The target is a polyketide cyclase from Eubacteriales, and the sequence used here may represent one domain of the protein. The site addressed by the binder combines a helical surface, a short stretch of strand and the neighbouring loops, and it presents both hydrophobic and polar side chains. The binder is a nanobody (VHH) of 118 residues.

Target sequence: MIVLEIDSVKEFMQHMFQGSMFDRFHLRSCEVTTFATFHIDGRCFDDWFDSDEKRTDETGLVTWNMMKTFVFSWIKGNKVPQKMLFDFCHYMPNGDVGSIQIRYEKEKLQFVTGYMQKEFSLDKKGQEAWDDNCLQFIKKHEIISTQL

Starting nanobody: EVQLVESGGRLVRTGGSLRLSCAASGSTISDYAVGWFRQAPGKEREVVALISSSGDWTWHADFVKGRFTISRDNAKNTVYLQMNSLKPEDTAVYYCAAGFFESLFDYWGQGTQVTVSS

Predicted starting complex, target first:
């Protein structure tokens, strides 16, 4: 697990909502608190889609690309949310799940990595690879951060 | 902005061996996870093997486990797929792909044809 404190909240939010940084990640949950608390549980009901719109995604989760416009409508404007929590994930072919949580509160934004093994193991190579990938992912987007 | 070129695909007999190469240019492959994929005519493209940027983590699909081995040589900016005990059902176009997260790849090669004869 790695925790990064992000230097520029505004630039990071542009990557999330106006860019494509997280578009292909699945969203397990999202919570945004402004004048109320808005919540998405990430579940995707594939039967909703017409046969020509059917997805091949077997996770049962929405992607960020499907949801970001809706979530952006909750936060756009001059006021900053009191709290935001995004739980992104990516399912590996071996059944392991890599995660990225974006946590915003009190003008601080954190990028928090996680990794869940399908079957318990003391081998941490998958977790270490996930954490390294996340660090390079941040670097590619030229995002300034401090590892806590 | 990495560019990937596969090579080594050819006609080979059942039981034979073949090594595919994926040469990277424009950027160092060491920054990326890499995967080999294959697509036979009329079938969906499927993941064959994955390797992390460091090479310490690898994964192979069950249908190739014990027969195929992914590896990387970051000094040569190249990733390999060693294919042993080839079967006719291994006939496909093989693609390499690169990205920061395993199986979420941004960069794709054009493919190399592997044909396994009876």
């Amino acid at each position: 697990m790695i925790v990064l404190e992000i230097d520029s909240v505004k630039e990071f939010m542009q990557h999330m909502f106006q860019g494509s940084m997280f578009d292909r990640f699945h969203l397990r949950s999202c919570e945004v608190t402004t004048f109320a608390t808005f919540h998405i549980d990430g579940r995707c009901f594939d039967d909703w889609f017409d046969s020509d719109e059917k997805r091949t995604d077997e996770t049962g989760l929405v992607t960020w690309n499907m949801m970001k416009t809706f979530v952006f409508s909750w936060i756009k404007g001059n006021k900053v949310p009191q709290k935001m929590l995004f739980d992104f994930c990516h399912y590996m072919p071996n059944g392991d799940v890599g995660s990225i949580q974006i946590r915003y509160e009190k003008e601080k934004l954190q990028f928090v990595t996680g990794y869940m093994q399908k079957e318990f193991s003391l081998d941490k190579k998958g977790q270490e690879a996930w954490d390294d990938n996340c660090l390079q992912f941040i670097k590619k987007h030229e995002i300034i951060s401090t590892q806590l | 902005e990495v560019q990937l070129v596969e090579s080594g695909g050819r006609l080979v007999r059942t039981g034979g061996s073949l090594r595919l190469s994926c040469a990277a240019s424009g950027s160092t492959i060491s920054d990326y996870a890499v995967g080999w994929f294959r697509q036979a005519p009329g079938k969906e493209r499927e993941v064959v093997a994955l390797i992390s940027s460091s090479g310490d983590w690898t994964w192979h699909a069950d249908f190739v486990k014990g027969r195929f081995t992914i590896s990387r040589d970051n000094a040569k900016n190249t990733v390999y797929l060693q294919m042993n005990s080839l079967k006719p059902e291994d006939t496909a176009v093989y693609y390499c792909a690169a990205g920061f997260f395993e199986s979420l790849f941004d960069y794709w090669g054009q493919g190399t044809q592997v044909t396994v004869s009876s």

Residues are numbered sequentially along each chain, not by an antibody convention. In the starting design, CDR2 lies against the target's M92, P93 and N94 and the helical residues K125 and G126. CDR3 spans the surface from the target's R24, F25 and H90 to the helical stretch between W130 and K140. All structures and outcomes described here come from computational prediction, and none reflects a measured affinity. Each round applies one or more swaps to the running best and compares the variant with it.

## Round 1: E102Y

The swap E102Y replaces a CDR3 glutamate that rests on the target's M92 and hydrogen-bonds to N133 and, through the backbone, to H90. The variant outperforms the starting design in silico and becomes the running best. Y102 keeps only the M92 contact, and hydrogen bonds from the binder's S103 and F105 to the target also disappear. An aromatic ring may suit the methionine's surroundings better than a carboxylate does, although the contacts alone do not explain the gain.

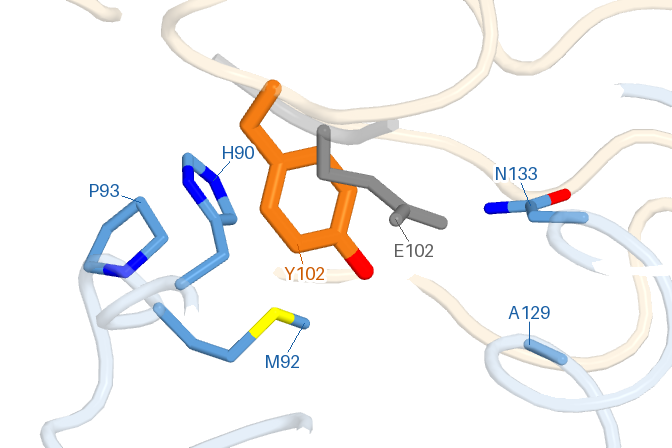
E102Y, with the old side chain in gray, the new one in orange and target residues H90, M92, P93, A129 and N133 in blue. Only one of the repeated predictions is pictured each time, with dashes for its possible hydrogen bonds; only those that persist from model to model count as bonds in the text.

## Round 2: W57S and L104M

W57S removes a CDR2 tryptophan that covers the target's M92, K125, G126 and A129, while L104M alters a CDR3 leucine that contacts the target's R24 and H90. The pair is predicted to be severely damaging. The variant cannot be placed reliably on the target, so no new contacts can be described. Loss of the large indole ring is a plausible cause, but this round does not separate the swaps.

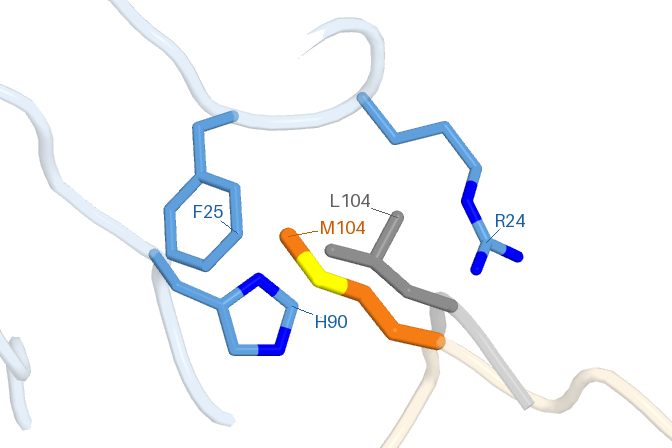
L104M beside target residues R24, F25 and H90.

## Round 3: W57A

W57A alone cuts the same tryptophan, which bridges the target's M92 and the helix around G126, back to a methyl group. The calculation strongly disfavors it, and again the binding arrangement is uncertain. Because the binder's L104 is unchanged, removing the indole is enough to produce a large penalty, probably by taking away a broad packing surface.

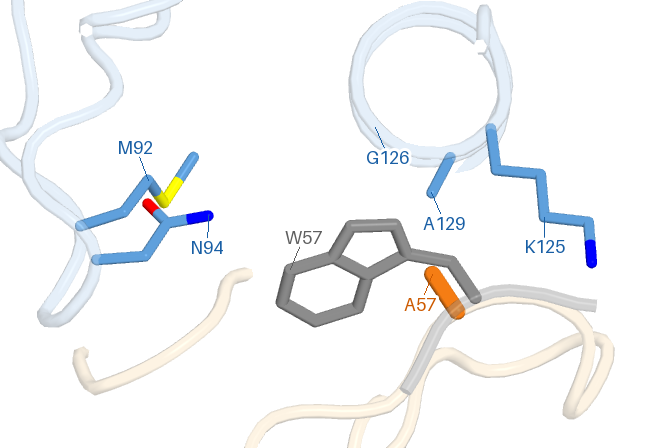
W57A with target residues M92, N94, K125, G126 and A129.

## Round 4: Y32W and W59Y

In CDR1, Y32W replaces a tyrosine hydrogen-bonded to the target's K140, and in CDR2, W59Y replaces a tryptophan lying on the target's P93 and N94. This variant comes out behind in the prediction. W32 only grazes the lysine, whereas Y59 retains both loop partners. The cost could arise from the missing hydrogen bond, the smaller ring at position 59, or both.

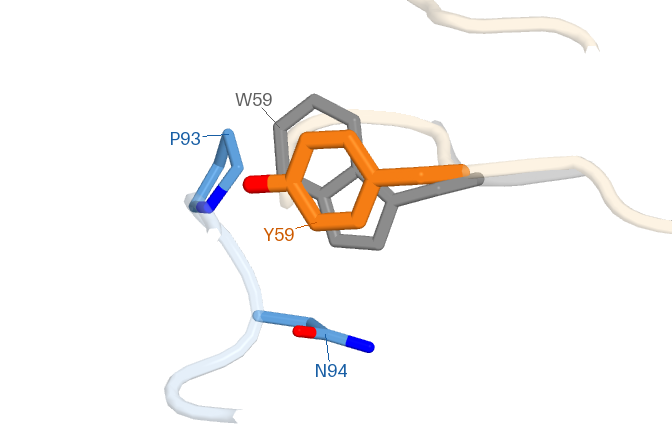
W59Y against target residues P93 and N94.

## Round 5: W59A

The swap W59A removes the CDR2 ring that sits on the target's P93 and N94. It is predicted to be deleterious. A59 reaches only N94, and new contacts from the binder's E44 and D106 to the target's T56 and K140, respectively, do not compensate. Proline rings stack well against aromatic faces, so losing that pairing is the likely cost.

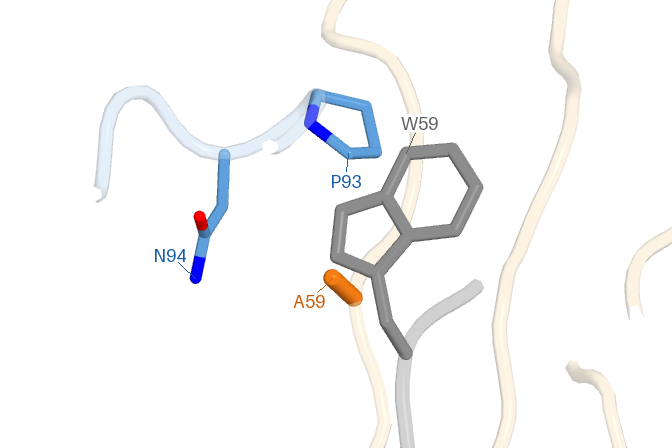
W59A next to target residues P93 and N94.

## Round 6: W57Y

W57Y puts a smaller aromatic residue in place of the CDR2 tryptophan that touches the target's M92, K125, G126 and A129. The variant underperforms in silico by a wide margin. Y57 stays on K125 and G126 and adds a hydrogen bond to the target's N94, but it loses M92 and A129. Taken with the serine and alanine variants, this suggests that the position needs the full breadth of an indole to span strand and helix.

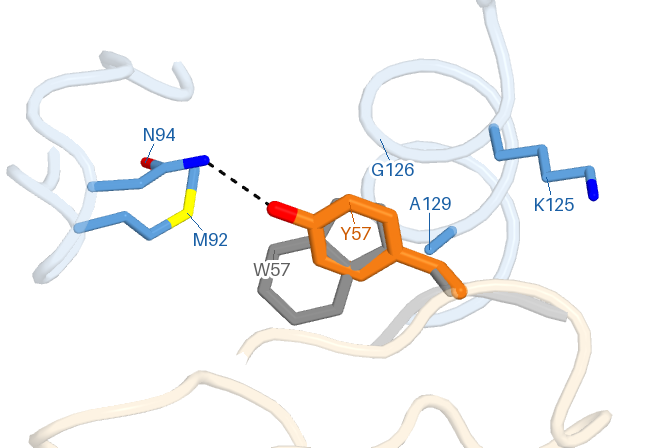
W57Y among target residues M92, N94, K125, G126 and A129.

## Round 7: S53Y

S53Y enlarges a CDR2 serine that makes only glancing contact with the target's N133. The swap is disfavored by the calculation. Y53 lies against the target's D132 and Q136, and the binder's S103 and F105 regain their hydrogen bonds, so the contacts offer no clear explanation. One possibility is that the ring shields polar target groups from water without supplying replacement partners.

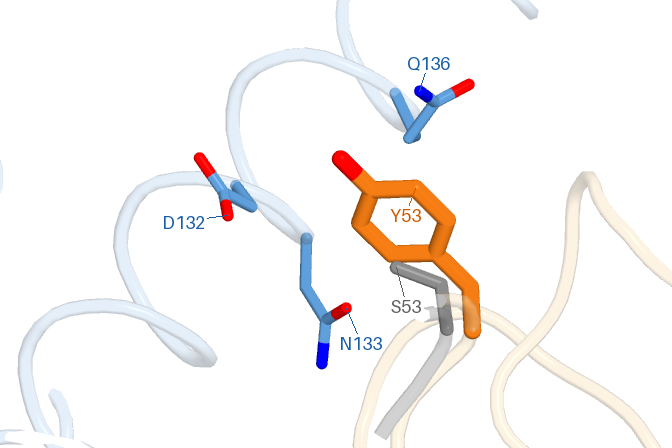
S53Y with target residues D132, N133 and Q136.

## Round 8: F101Y

F101Y adds a hydroxyl to the CDR3 phenylalanine that sits among the target's F25, W130, N133, C134 and F137. The variant comes out far behind in the prediction. Y101 shifts toward the target's M92 and A129, leaving F25, C134 and F137. The binder's F100 moves toward the vacated space and gives up its backbone hydrogen bond and its contacts with the target's Q136 and K140. The largely hydrophobic pocket appears unable to accommodate the hydroxyl without rearranging the loop.

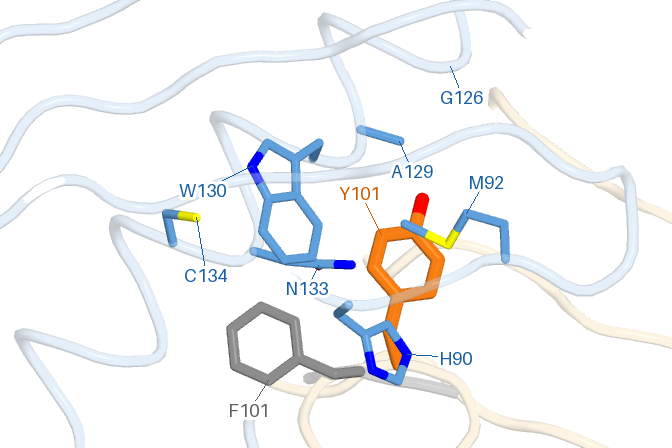
F101Y with target residues including M92, A129, W130, N133 and C134.

## Round 9: S52G

S52G removes the side chain of a CDR2 serine that just brushes the target's A129. This swap is predicted to be damaging. G52 has no persistent contact with the target, although the binder's F101 and F105 gain interactions. Since so little direct contact is lost, the penalty may reflect the extra flexibility that glycine gives the loop.

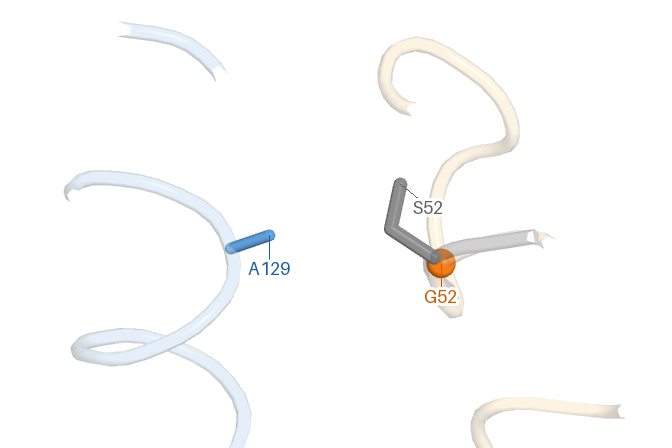
S52G near target residue A129.

## Round 10: F101L

With F101L, an aliphatic side chain replaces the CDR3 ring enclosed by the target's F25, W130, N133, C134 and F137. The result is predicted to be strongly deleterious. L101 still meets the three aromatic residues but no longer reaches N133 or C134. Hydrophobicity alone therefore seems insufficient, and the leucine and tyrosine variants together point to a pocket suited to a flat, nonpolar ring.

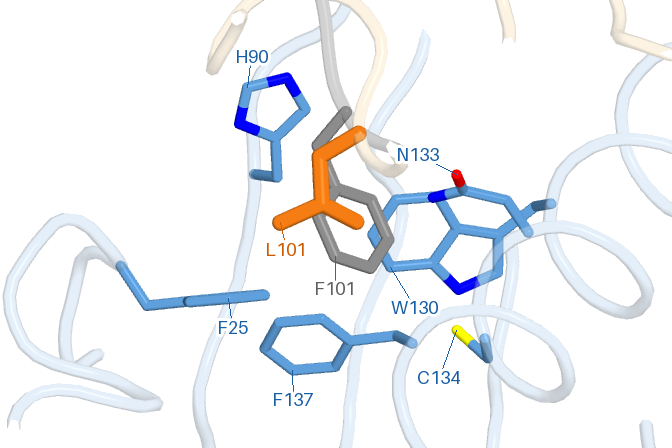
F101L among target residues F25, H90, W130, N133, C134 and F137.

## Round 11: F100Q and L104T

Both swaps lie in CDR3. F100Q replaces a ring resting on the target's Q136, F137 and K140, and L104T shortens the leucine beside the target's R24 and H90. The combination underperforms the running best in silico. Q100 preserves the backbone hydrogen bond to the target's N133 but loses the side-chain packing, while T104 touches only R24. The binder's W59 also slips off the target's P93. Reduced nonpolar contact is a reasonable explanation, though it cannot be assigned to either swap alone.

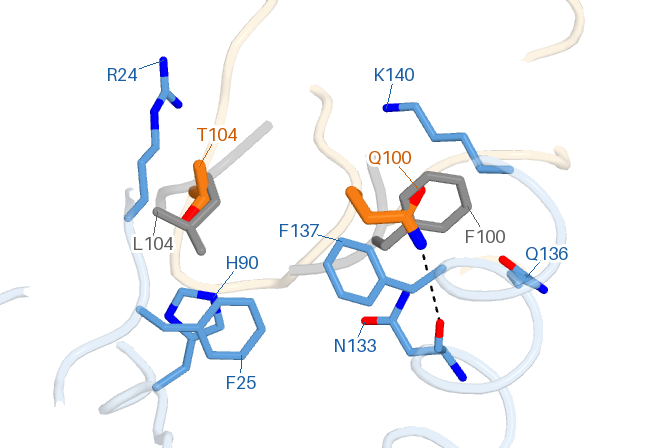
F100Q and L104T with target residues R24, F25, H90, N133, Q136, F137 and K140.

## Round 12: S52W

S52W introduces a tryptophan where the CDR2 serine lightly touches the target's A129. The calculation heavily disfavors the variant. This happens even though W52 packs against the target's M92 and A129 and the binder's S53 gains a hydrogen bond to the target's N133. Both packing partners already serve the binder's W57, so crowding is a possible cause. Given the glycine result, position 52 seems to suit a small side chain.

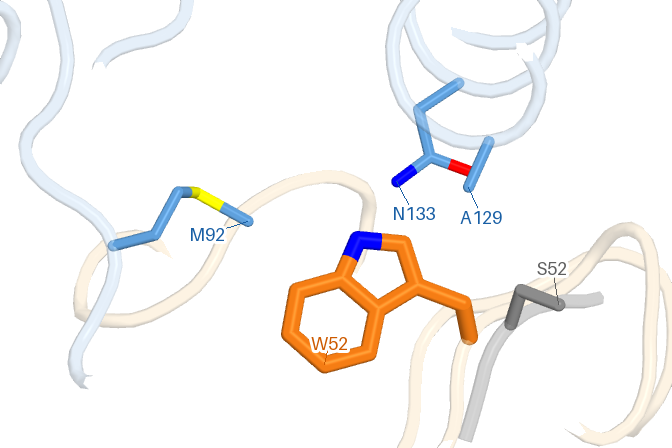
S52W beside target residues M92, A129 and N133.

## Round 13: L104Y

L104Y changes the CDR3 leucine that lies against the target's R24 and H90 and forms a backbone hydrogen bond with R24. The swap is predicted to be neutral, and the running best still carries E102Y alone. Y104 keeps both packing partners without the hydrogen bond, while the binder's F101 and Y102 pick up contacts. The position apparently has room for a larger residue but gains little from it.

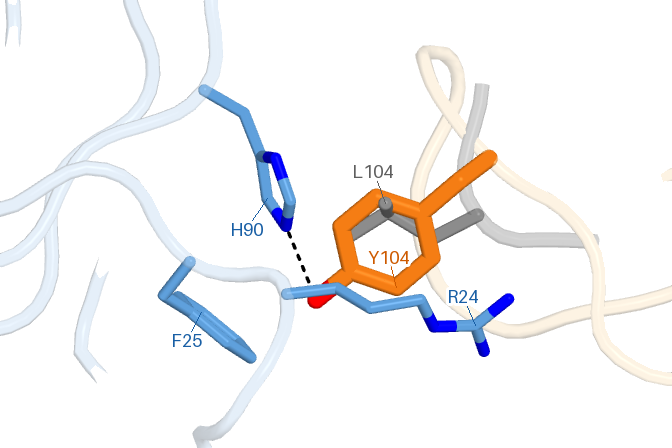
L104Y with target residues R24, F25 and H90.

## Round 14: D31I and L104D

D31I replaces a CDR1 aspartate that scarcely reaches the target's Q136, and L104D puts a negative charge in place of the leucine on the target's R24 and H90. The pair comes out ahead in the prediction, and both swaps join the running best. I31 now packs against Q136, and D104 forms a salt bridge with R24. The target's H90 loses its contact with position 104 but is met by the binder's F101 and S103. Charge complementarity and added CDR1 packing are both plausible contributors, and their shares remain unresolved.

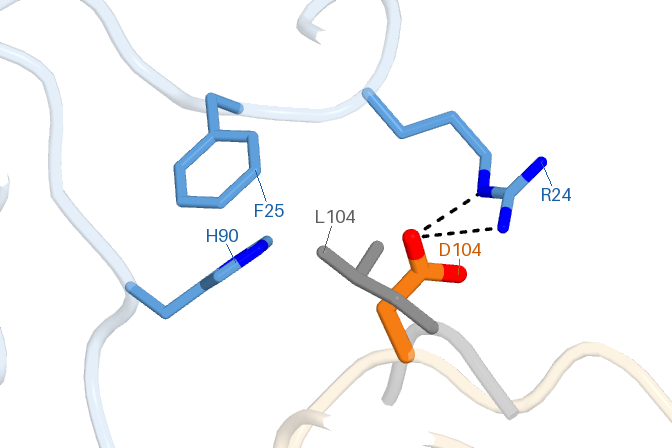
L104D alongside target residues R24, F25 and H90.

## Round 15: A33P

A33P places a proline in CDR1, where alanine makes marginal contact with the target's N133. It is predicted to be tolerated, with no clear gain, and is not carried forward. P33 rests against N133, but the binder's F101 and Y102 lose interactions with that same residue. These and other nearby shifts may simply cancel.

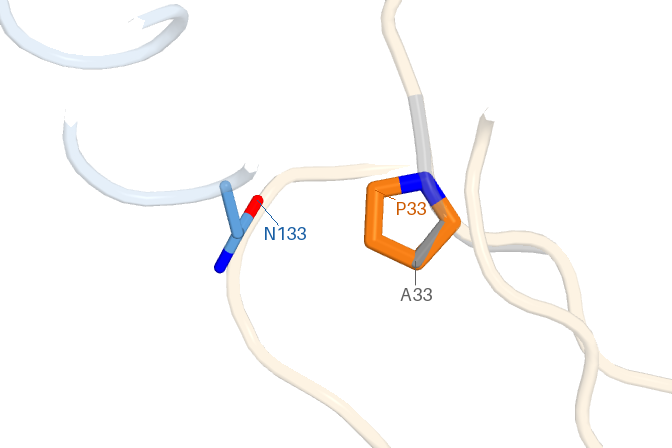
A33P next to target residue N133.

## Round 16: I31L and W59T

I31L exchanges the CDR1 isoleucine on the target's Q136 for its isomer, and W59T replaces the CDR2 tryptophan on the target's P93 and N94 with a small polar residue. The variant falls far behind in the prediction and yields no dependable model of the complex. The tryptophan is the likelier source of the loss, given the penalty for W59A, but a contribution from I31L cannot be excluded.

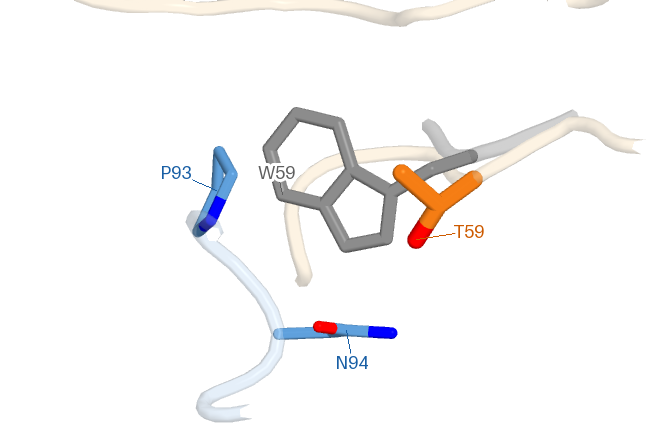
W59T with target residues P93 and N94.

## Round 17: S53R and D104I

S53R lengthens the CDR2 serine at the edge of the target's N133, while D104I removes the CDR3 carboxylate paired with the target's R24. The calculation neither favors nor disfavors the combination, so the running best is unchanged. R53 forms a salt bridge with the target's D132 and touches Q136, and I104 packs against the target's R24, F25 and H90. The new contacts may offset the lost salt bridge, although each swap could also be close to neutral by itself.

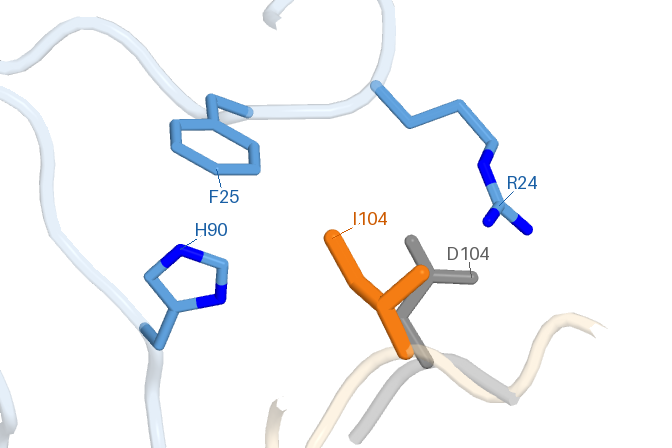
D104I beside target residues R24, F25 and H90.

## Round 18: F105M

F105M replaces a CDR3 phenylalanine that has no stable target contact in the running best. The swap is predicted to be advantageous and is retained. M105 itself only skims the target's R24, but its neighbours adjust. The binder's W57, F100 and F101 gain contacts with the target's A129, N133 and R24, respectively. Meanwhile F101 leaves the target's W130 and N133, and the binder's Y102 loses a hydrogen bond to N133. The same shifts accompany the neutral A33P swap, so they do not explain the gain, which may instead involve the conformation of CDR3.

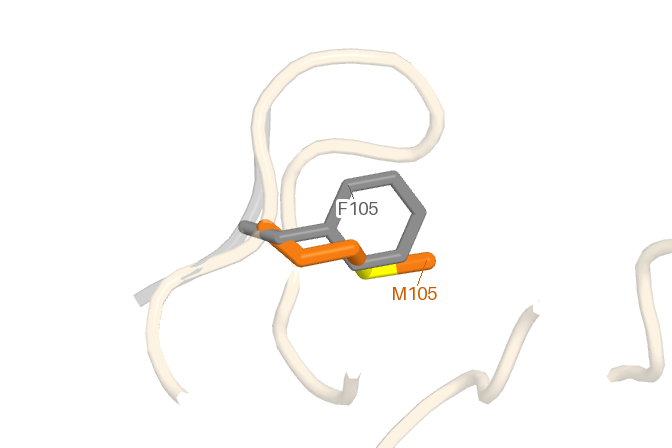
F105M, with no target residue close enough to be drawn.

## The resulting design and what the site favors

The best design overall carries D31I, E102Y, L104D and F105M, and it outperforms the starting nanobody in silico by a large margin. Its interface is predicted with confidence, although binding remains untested.

Final nanobody: EVQLVESGGRLVRTGGSLRLSCAASGSTISIYAVGWFRQAPGKEREVVALISSSGDWTWHADFVKGRFTISRDNAKNTVYLQMNSLKPEDTAVYYCAAGFFYSDMDYWGQGTQVTVSS

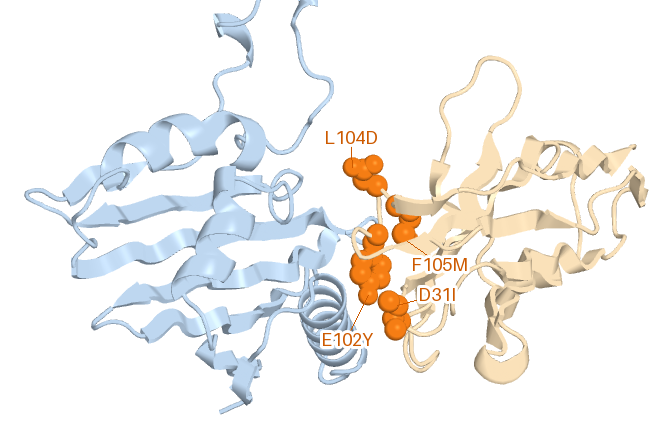
The final complex, with the target in pale blue, the binder in pale orange and the side chains that differ from the start as orange spheres.

The predictions favor an interface carried by aromatic residues in CDR2 and CDR3. The strictest preferences are for tryptophan at binder position 57, spanning the target's M92 and the helix from K125 to A129, and phenylalanine at binder position 101, against the target's F25 and F137. Even tyrosine is strongly disfavored at either position. The binder's W59 on the target's P93 and Y102 on the target's M92 extend this aromatic surface. The binder's F100 also appears worth keeping against the target's Q136, F137 and K140, although the evidence comes from a paired swap.

Around this core, the calculations allow more variety. Aspartate at binder position 104 joins the binder's D106 in pairing with the target's R24, and it is favored together with isoleucine at position 31, which lies on the target's Q136. Position 104 also accepts tyrosine and, alongside S53R, isoleucine. Methionine is preferred to phenylalanine at binder position 105 despite making little direct contact. The predictions argue against shrinking the core aromatics, adding a hydroxyl at position 101, replacing the binder's S52 with glycine or tryptophan, and placing tyrosine at position 53, even where such swaps create new contacts.